The surface this binder covered was a long, mostly helical stretch of a DUF1366 domain-containing protein from Streptococcus suis. Much of it was greasy, lined with leucine, isoleucine, methionine and phenylalanine, with charged side chains scattered among them.

The target sequence: MDFIFGSKSMDYHLDGSPKHTRLVLVDELGSQIVCHLPADSITKSNDELVQEGADDIYNRFFPMRAENEKFNTIGERIAKFDGMIEEATKTIEKMKEQLGLSSASRSAFLRVVMSLYQKGMLSDEELAEMGLFDDNDVE

The starting design, an 83-residue minibinder: SPEGRKPLSREEQEELLERLEREFEELGERFKAEGKTEENMDEMPDKMVEIIAEAHEKYVISSRLMRLILISAFEVIVSALNN

Computed backbone of the complex, before any changes:
């Protein structure tokens, strides 16, 4: 479901100063979502406002990613990212085991990897890191 | 790096990964629903390549992000082909 620009307006404080950009996003079924963006967003293009509104909706509906943005310390962000990398590494070890167990899965995944490599989208180092091919297989 | 490809912030990298994961999962579910035949065994991996290549043409994709993308594709392939 895609939202597109519906309308924009400025909400004002009682003293007449700008308070928010009120953005309305609409979908093809006529559903509407109201976003309260910073007052200075009123000067942005409609496309920029749709993106800013989509980001606001995302943060409200996916609080795990919004919570990650609140962790500003370099140490906390590095530790979380390292944890994701470590889990990916363990998953690669499981992949090697499963590739030995299923000929069809091995053939399909190798087709993906080799096609990307032939398109220049994987380096030799990336192939070696995955551990999927004997060095002789790339001759 | 190629001209015209967009560098990604950390948040944009996570968003791209989530989008690609969803697209791969949809391919896997469609493949399972259609049933496995010799004629369609290459369709799912070939469409995964198209999806990844399209992203690679638009964005600068780090080696770490590419690894996560490939792990996602692998998990879908295993799920779709092991039953």
């Amino acid at each position: 479901m895609d939202f597109i620009f519906g309308s924009k307006s400025m909400d004002y404080h009682l003293d007449g100063s700008p308070k928010h950009t009120r953005l309305v996003l609409v979908d093809e079924l006529g559903s509407q979502i109201v976003c309260h963006l910073p007052a200075d967003s009123i000067t942005k293009s409609n496309d920029e406002l749709v993106q800013e509104g989509a980001d606001d909706i995302y943060n409200r509906f996916f609080p795990m990613r919004a919570e990650n943005e609140k962790f500003n310390t370099i140490g906390e962000r590095i530790a979380k990212f390292d944890g994701m990398i470590e889990e990916a590494t363990k998953t690669i070890e499981k992949m090697k085991e499963q590739l030995g167990l299923s000929s069809a899965s091995r053939s399909a995944f190798l087709r993906v990897v080799m096609s990307l490599y032939q398109k220049g989208m994987l380096s030799d180092e990336e192939l070696a890191e995955m551990g999927l091919f004997d060095d002789n297989d790339v001759e | 790096s190629p001209e015209g490809r967009k560098p990604l912030s950390r948040e944009e990298q996570e968003e791209l990964l989530e989008r690609l994961e969803r697209e791969f999962e949809e391919l896997g579910e469609r493949f399972k629903a259609e049933g496995k035949t010799e004629e369609n065994m290459d369709e799912m991996p070939d469409k995964m390549v198209e999806i990844i290549a399209e992203a690679h043409e638009k964005y600068v994709i780090s080696s770490r992000l590419m690894r996560l993308i490939l792990i996602s594709a692998f998990e879908v392939i295993v799920s779709a082909l092991n039953n």

Every structure and outcome here was computed, and no binding was measured. The binder's third helix ran along the target from Ile85 to Phe109 and also reached Leu122, Glu126 and Glu129. Its second helix covered the target from Ala108 to Met121, and its first met the target's Phe81. A script chose swaps in the binder, and each variant was compared with the reference, meaning the best design up to that point.

The first variant was Leu70Phe+Phe74Tyr. Leu70 lay against the target's Phe109 and Leu122, and Phe74 against its Met95, Gln98, Leu99 and Phe109. With these swaps, predicted affinity fell steeply. The model could not place the binder with confidence, so there were no new contacts to read. Both swaps added bulk near the target's Phe109, and one added a hydroxyl, so crowding was a plausible cause.

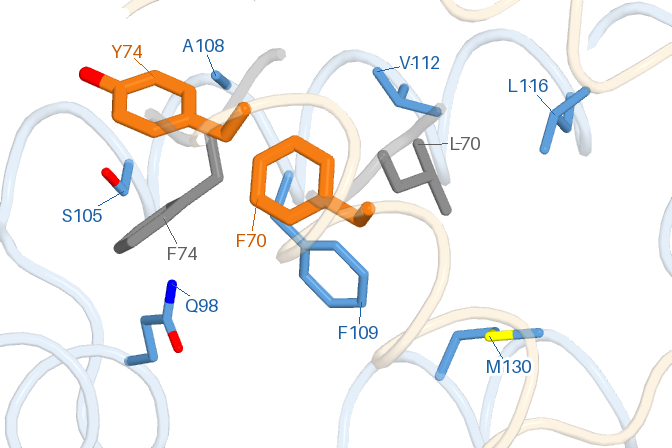
Leu70Phe+Phe74Tyr near the target's Gln98, Phe109 and Leu116, with old side chains in gray, new ones in orange and target residues in blue. Only one of the repeated predictions is pictured each time, with dashes for its possible hydrogen bonds; a bond that most other predictions lack is treated as absent in the text.

Next came Glu11Leu+His56Tyr. Glu11 only grazed the target's Arg77, while His56 rested on its Met121. Relative to the reference, this variant was predicted to bind better, and it took over that role. Leu11 settled against the target's Ile74 and Ile78, and Tyr56 stayed on Met121. Nearby, the binder's Arg10 gained a salt bridge to the target's Asp82, and its Gln13 reached Phe81. Leucine suits a pair of isoleucines better than a charged glutamate does, though the tyrosine may have contributed too.

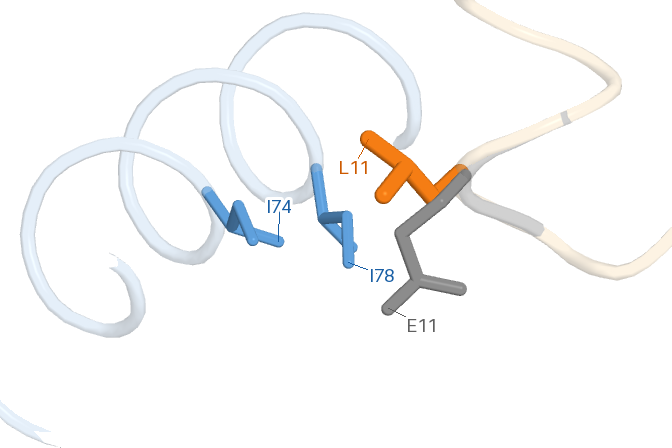
Glu11Leu beside the target's Ile74 and Ile78, with the old binder laid onto the new pose.

In Val49Leu+Leu65Tyr, the old valine touched the target's Val112, Ser115 and Lys119, and the old leucine its Phe81. The prediction came out far worse than the reference. Leu49 shifted to Ser115 and Leu116, and Tyr65 found no lasting partner. The binder also lost its hold on the target's Ile74 and Asp82. Either larger side chain may have upset a close fit.

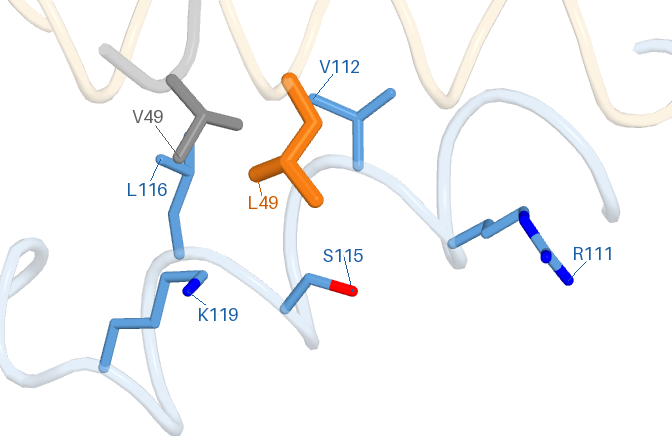
Val49Leu among the target's Val112, Ser115, Leu116 and Lys119.

Arg67Gln+Ile77Trp changed the third helix. Arg67 touched the target's Ala88, hydrogen-bonded to Thr89 and formed a salt bridge with Glu129, while Ile77 sat on its Ser105, Ala108 and Phe109. Affinity was expected to drop sharply. Gln67 merely brushed Ile92 and Glu129, and Trp77 kept Ser105 and Ala108 but lost Phe109. A salt bridge had gone and a large ring had entered an isoleucine's space, and this variant could not separate the two effects.

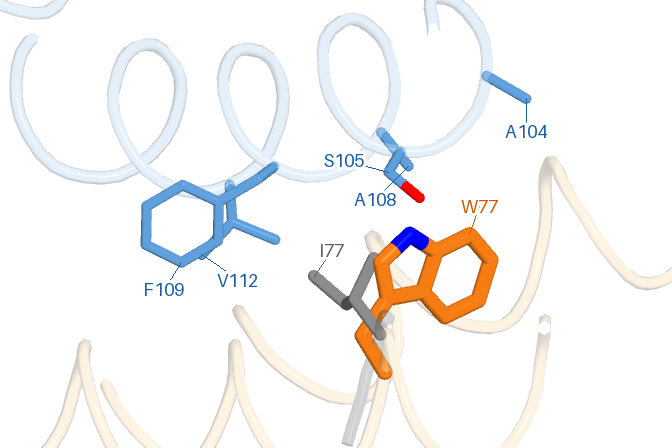
Ile77Trp near the target's Ser105, Ala108 and Phe109.

Arg67Pro+Asn82Ser replaced the same arginine, along with an asparagine at the binder's tail that lightly touched the target's Ser102 and Ser105. Compared with the reference, it was predicted to bind about the same, and it was not kept. Pro67 just reached Met130, Ser82 made no stable contact, and the binder's Ser63 let go of Glu126. The contacts did not explain why a helix tolerated proline here. The salt bridge was apparently dispensable, which made the tryptophan the likelier problem in the previous variant.

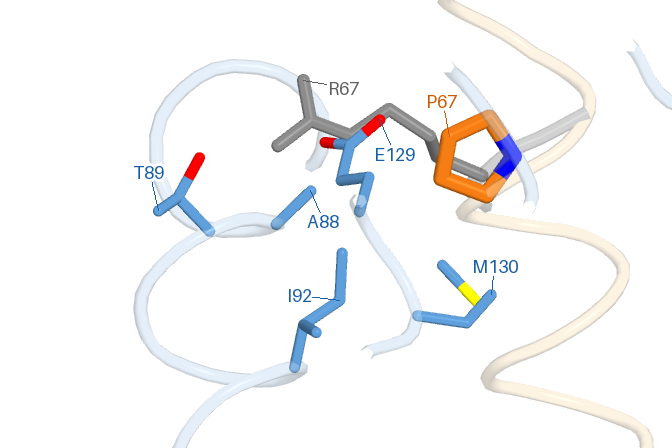
Arg67Pro with the target's Thr89, Glu129 and Met130.

Phe74Gly+Asn82Asp altered that tail position again and removed the ring lying on the target's Met95, Gln98, Leu99 and Phe109. The computed result was roughly a tie, so the reference stood. Gly74 kept only faint contact with Met95 and Phe109, and Asp82 with the target's Ser105, while the binder's Val78 moved onto Gln98. The ring seemed to matter less than its contacts suggested, perhaps because a neighbor could partly fill in.

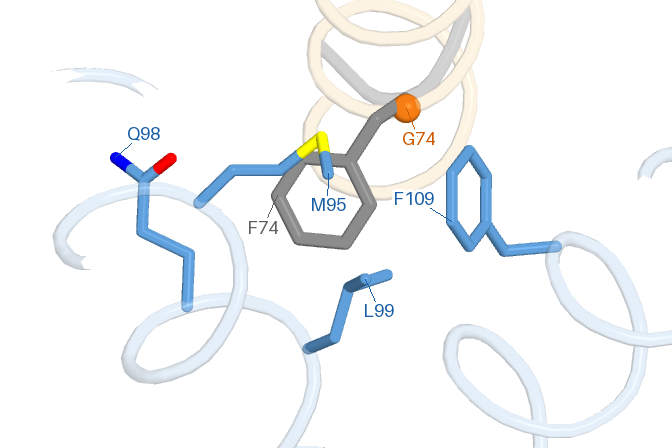
Phe74Gly facing the target's Met95, Gln98, Leu99 and Phe109.

In Glu14Pro+Met48Gln, the old glutamate formed a salt bridge with the target's Arg77 and touched its Phe81, and the old methionine covered its Val112. Predicted affinity decreased greatly. No reliable pose emerged. Proline could have disrupted the first helix, and glutamine put a polar group where a greasy contact had been, so either might have been responsible.

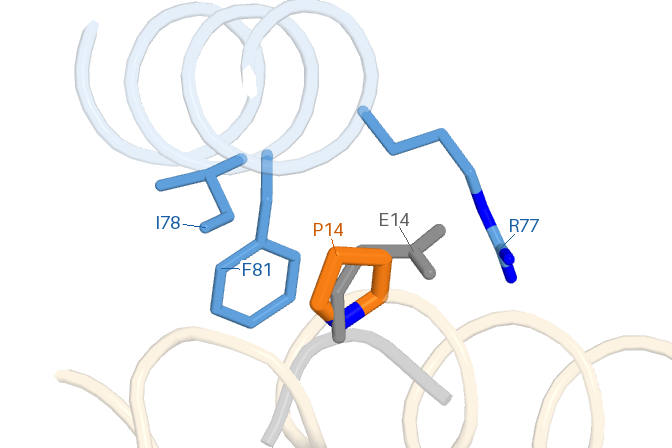
Glu14Pro by the target's Arg77, Ile78 and Phe81.

Ile71Pro+Asn82Asp paired the tail swap with a change to Ile71, which nestled among the target's Ala88, Thr91, Ile92 and Met95. Relative to the reference, it was expected to bind far worse. Pro71 held only Thr91, the pose shifted, and the binder's Leu11 left Ile74 and Ile78, although its new Asp82 hydrogen-bonded to Ser102 and Ser105. Since Asn82Asp had been tolerated before, the proline was the likelier cause, removing hydrophobic contact and probably straining the helix.

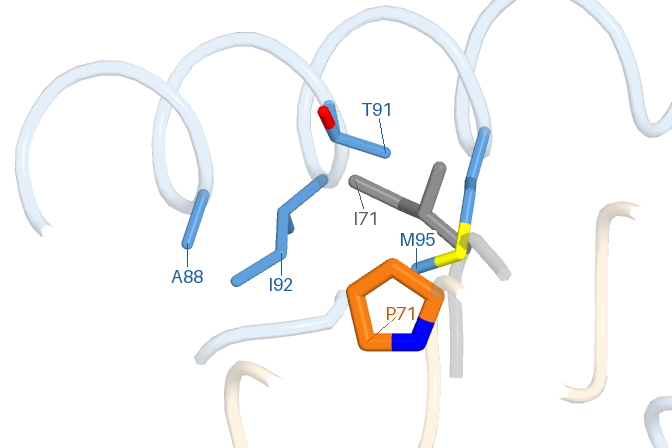
Ile71Pro opposite the target's Ala88, Thr91, Ile92 and Met95.

Ile52Arg+Ile77Leu exchanged one isoleucine that touched the target's Leu116 and another that touched its Ser105, Ala108 and Phe109. The modelled outcome was much poorer than the reference. Again the binder could not be confidently positioned. A charged arginine is a poor partner for leucine, though the altered branching at position 77 may also have mattered.

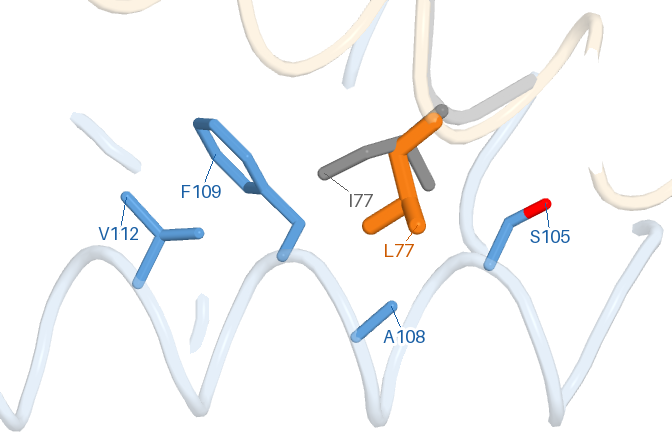
Ile77Leu near the target's Ser105, Ala108 and Phe109, with the variant laid onto the earlier design's pose.

Ala53Ser+Phe74Ala changed an alanine on the target's Met121 and the ring spanning its Met95, Gln98, Leu99 and Phe109. Affinity was predicted to stay about level, and the reference was retained. Ser53 still met Met121, Ala74 touched Met95 and Phe109, and the binder's Val78 picked up Gln98 and Leu99. A small residue again seemed sufficient at position 74, although Leu11 lost its isoleucine partners, which may have offset any gain.

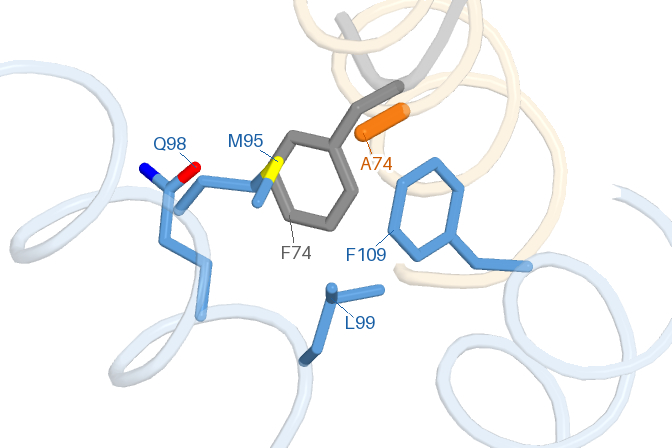
Phe74Ala against the target's Met95, Gln98, Leu99 and Phe109.

Glu14Ala+Arg64Lys replaced the glutamate that met the target's Arg77 and Phe81, and an arginine resting on its Ile85. This variant was predicted to bind better than the reference, and both swaps were carried forward. Ala14 stayed on Phe81, and Lys64 only skimmed Ile85. The binder's Glu15 took over the salt bridge to Arg77, and its Leu17 reached Met84. A small, helix-friendly alanine may have let the first helix sit more snugly, though neither swap was tested alone.

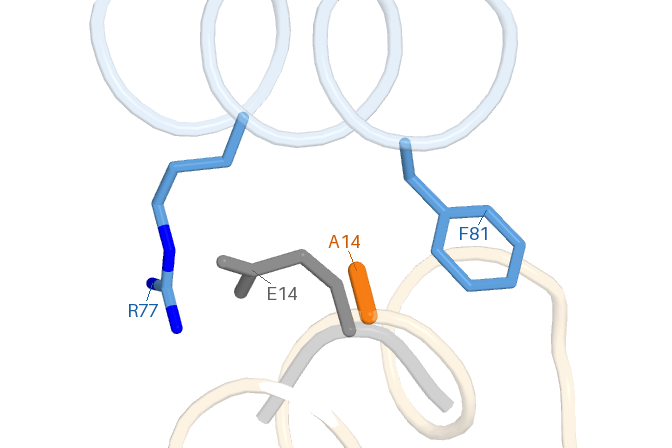
Glu14Ala next to the target's Arg77 and Phe81.

In Pro45Met+Ser63Asn, the proline sat on the target's Ala108 and Arg111, and the serine hydrogen-bonded to its Glu126. The prediction was worse than the reference. Met45 kept both contacts and added Val112, while Asn63 touched Glu126 without the hydrogen bond, and the binder's Arg67 lost its bond to Thr89. Extra contact was evidently not enough, perhaps because the compact proline fitted better or the lost bonds counted for more.

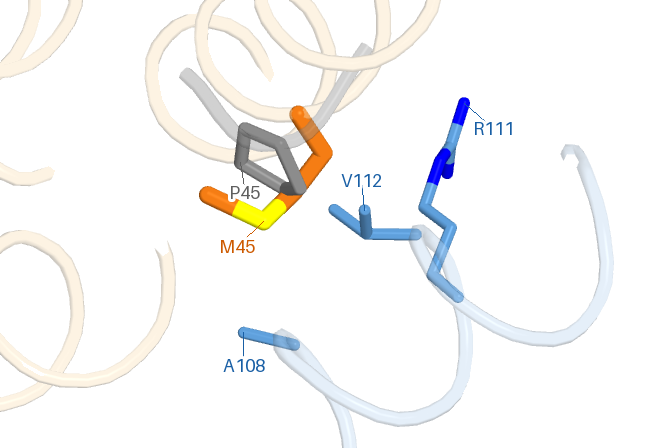
Pro45Met beside the target's Ala108, Arg111 and Val112.

Glu26Ala+Phe74Ala combined a position that had no regular target contact with the ring on the target's Met95, Gln98, Leu99 and Phe109. Predicted affinity increased, and this became the reference. Ala26 remained away from the target, Ala74 touched Met95 and Phe109, and the binder's Val78 again gained Gln98 and Leu99. This time Leu11 held on, and Arg67 reached the target's Met130. Phe74Ala had only tied alongside Ala53Ser, so its companion seemed to matter. Ala26 might have steadied the first helix, but its contacts offered no explanation.

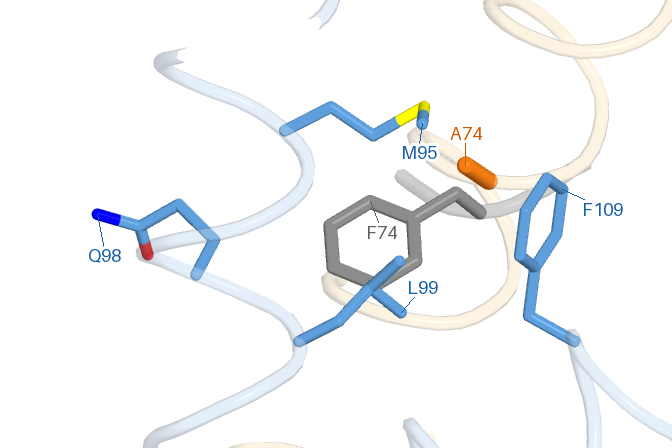
Phe74Ala with the target's Met95, Gln98, Leu99 and Phe109.

Glu18Tyr+Arg67Met replaced two charged residues. Glu18 formed a salt bridge with the target's Arg77, and Arg67 engaged its Thr89, Glu129 and Met130. Against the reference, this variant was expected to bind far more weakly. Tyr18 leaned on Arg77 and Met67 on Glu126, Glu129 and Met130, with both salt bridges gone. Because proline had been tolerated at position 67, the lost charge or added bulk at 18 was the stronger suspect, though the reference had changed since then.

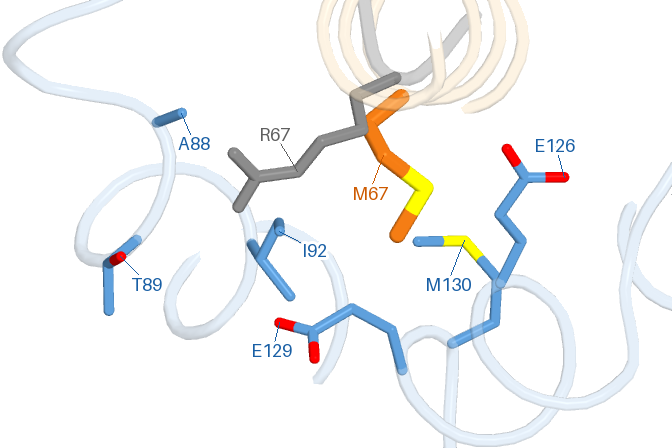
Arg67Met among the target's Thr89, Glu126, Glu129 and Met130.

Glu18Asp+Pro45Ile shortened that partner of the target's Arg77 and replaced the proline on its Ala108 and Arg111. The computed result was worse than the reference. Asp18 kept the salt bridge and Ile45 kept both contacts, but the binder's Asn82 lost hydrogen bonds it had by then made to Ser105 and the backbone of Gln98. The local contacts did not account for the decline. With both methionine and isoleucine appearing in poorer variants, proline's size or rigidity may have suited position 45.

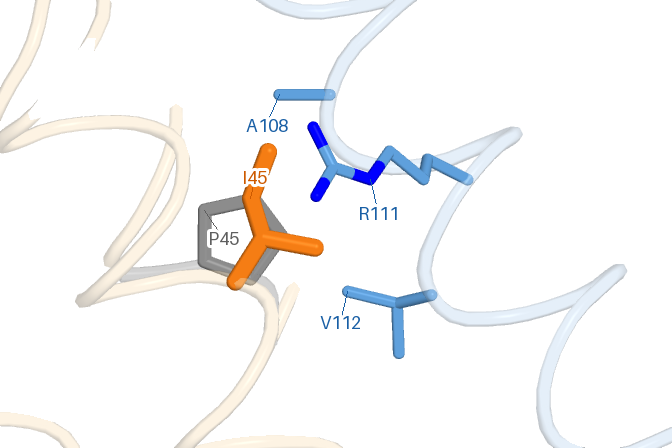
Pro45Ile near the target's Ala108, Arg111 and Val112.

Tyr56His+Ala74Phe restored two starting residues. Tyr56 lay on the target's Met121, and Ala74 on its Met95 and Phe109. With this reversal, affinity was predicted to decrease. His56 kept Met121 and Phe74 regained Gln98 and Leu99, but the binder's Glu57 left Met121, Val78 left Gln98 and Arg67 left Met130. The ring seemed to gain contacts at its neighbors' expense, though the result supported Tyr56 and Ala74 only as a pair.

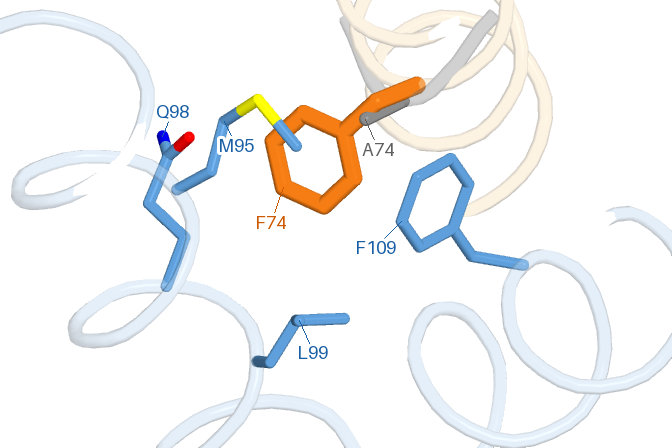
Ala74Phe facing the target's Met95, Gln98, Leu99 and Phe109.

The best design overall carried Glu11Leu+Glu14Ala+Glu26Ala+His56Tyr+Arg64Lys+Phe74Ala. It had a confidently modelled interface and was predicted to bind far better than the start.

Its sequence: SPEGRKPLSRLEQAELLERLEREFEALGERFKAEGKTEENMDEMPDKMVEIIAEAYEKYVISSKLMRLILISAAEVIVSALNN

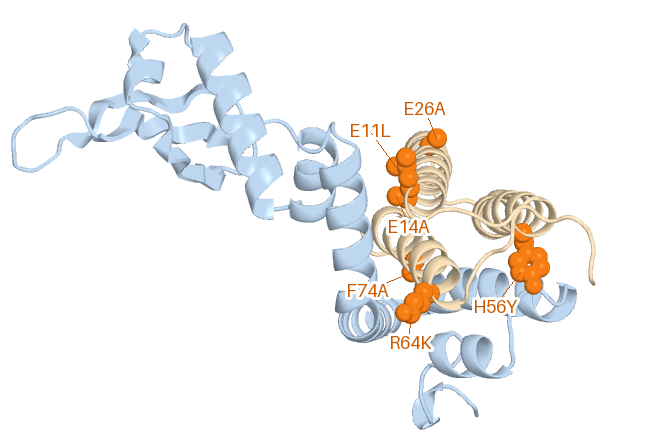
The final complex, with the target in pale blue, the binder in pale orange and the side chains that differ from the start as orange spheres.

Taken together, the predictions favored close-fitting hydrophobic side chains across all three helices, with the caveat that every swap was tested with a partner. On the first helix, they favored leucine at 11 for the target's Ile74 and Ile78, alanine at 14 against its Phe81, and glutamates at 15 and 18 facing its Arg77. On the second, the binder's Pro45, Met48, Val49 and Ile52 covered the target from Ala108 to Lys119, with Asp42 and Asp46 pairing with Arg111 and Tyr56 resting on Met121.

On the third helix, they favored keeping Leu70 and Ile77 against the target's Phe109 and Ile71 against its Ala88, Thr91 and Ile92. Position 74 needed no more than alanine, leaving the binder's Val78 to meet Gln98 and Leu99. The polar contacts of Arg67 and Asn82 appeared more negotiable. The changes to avoid, judging by the variants that carried them, were extra bulk at 45, 49, 65, 70 or 77, polar or charged groups at 48 and 52, tyrosine at 18 or 74, and proline at 14 or 71.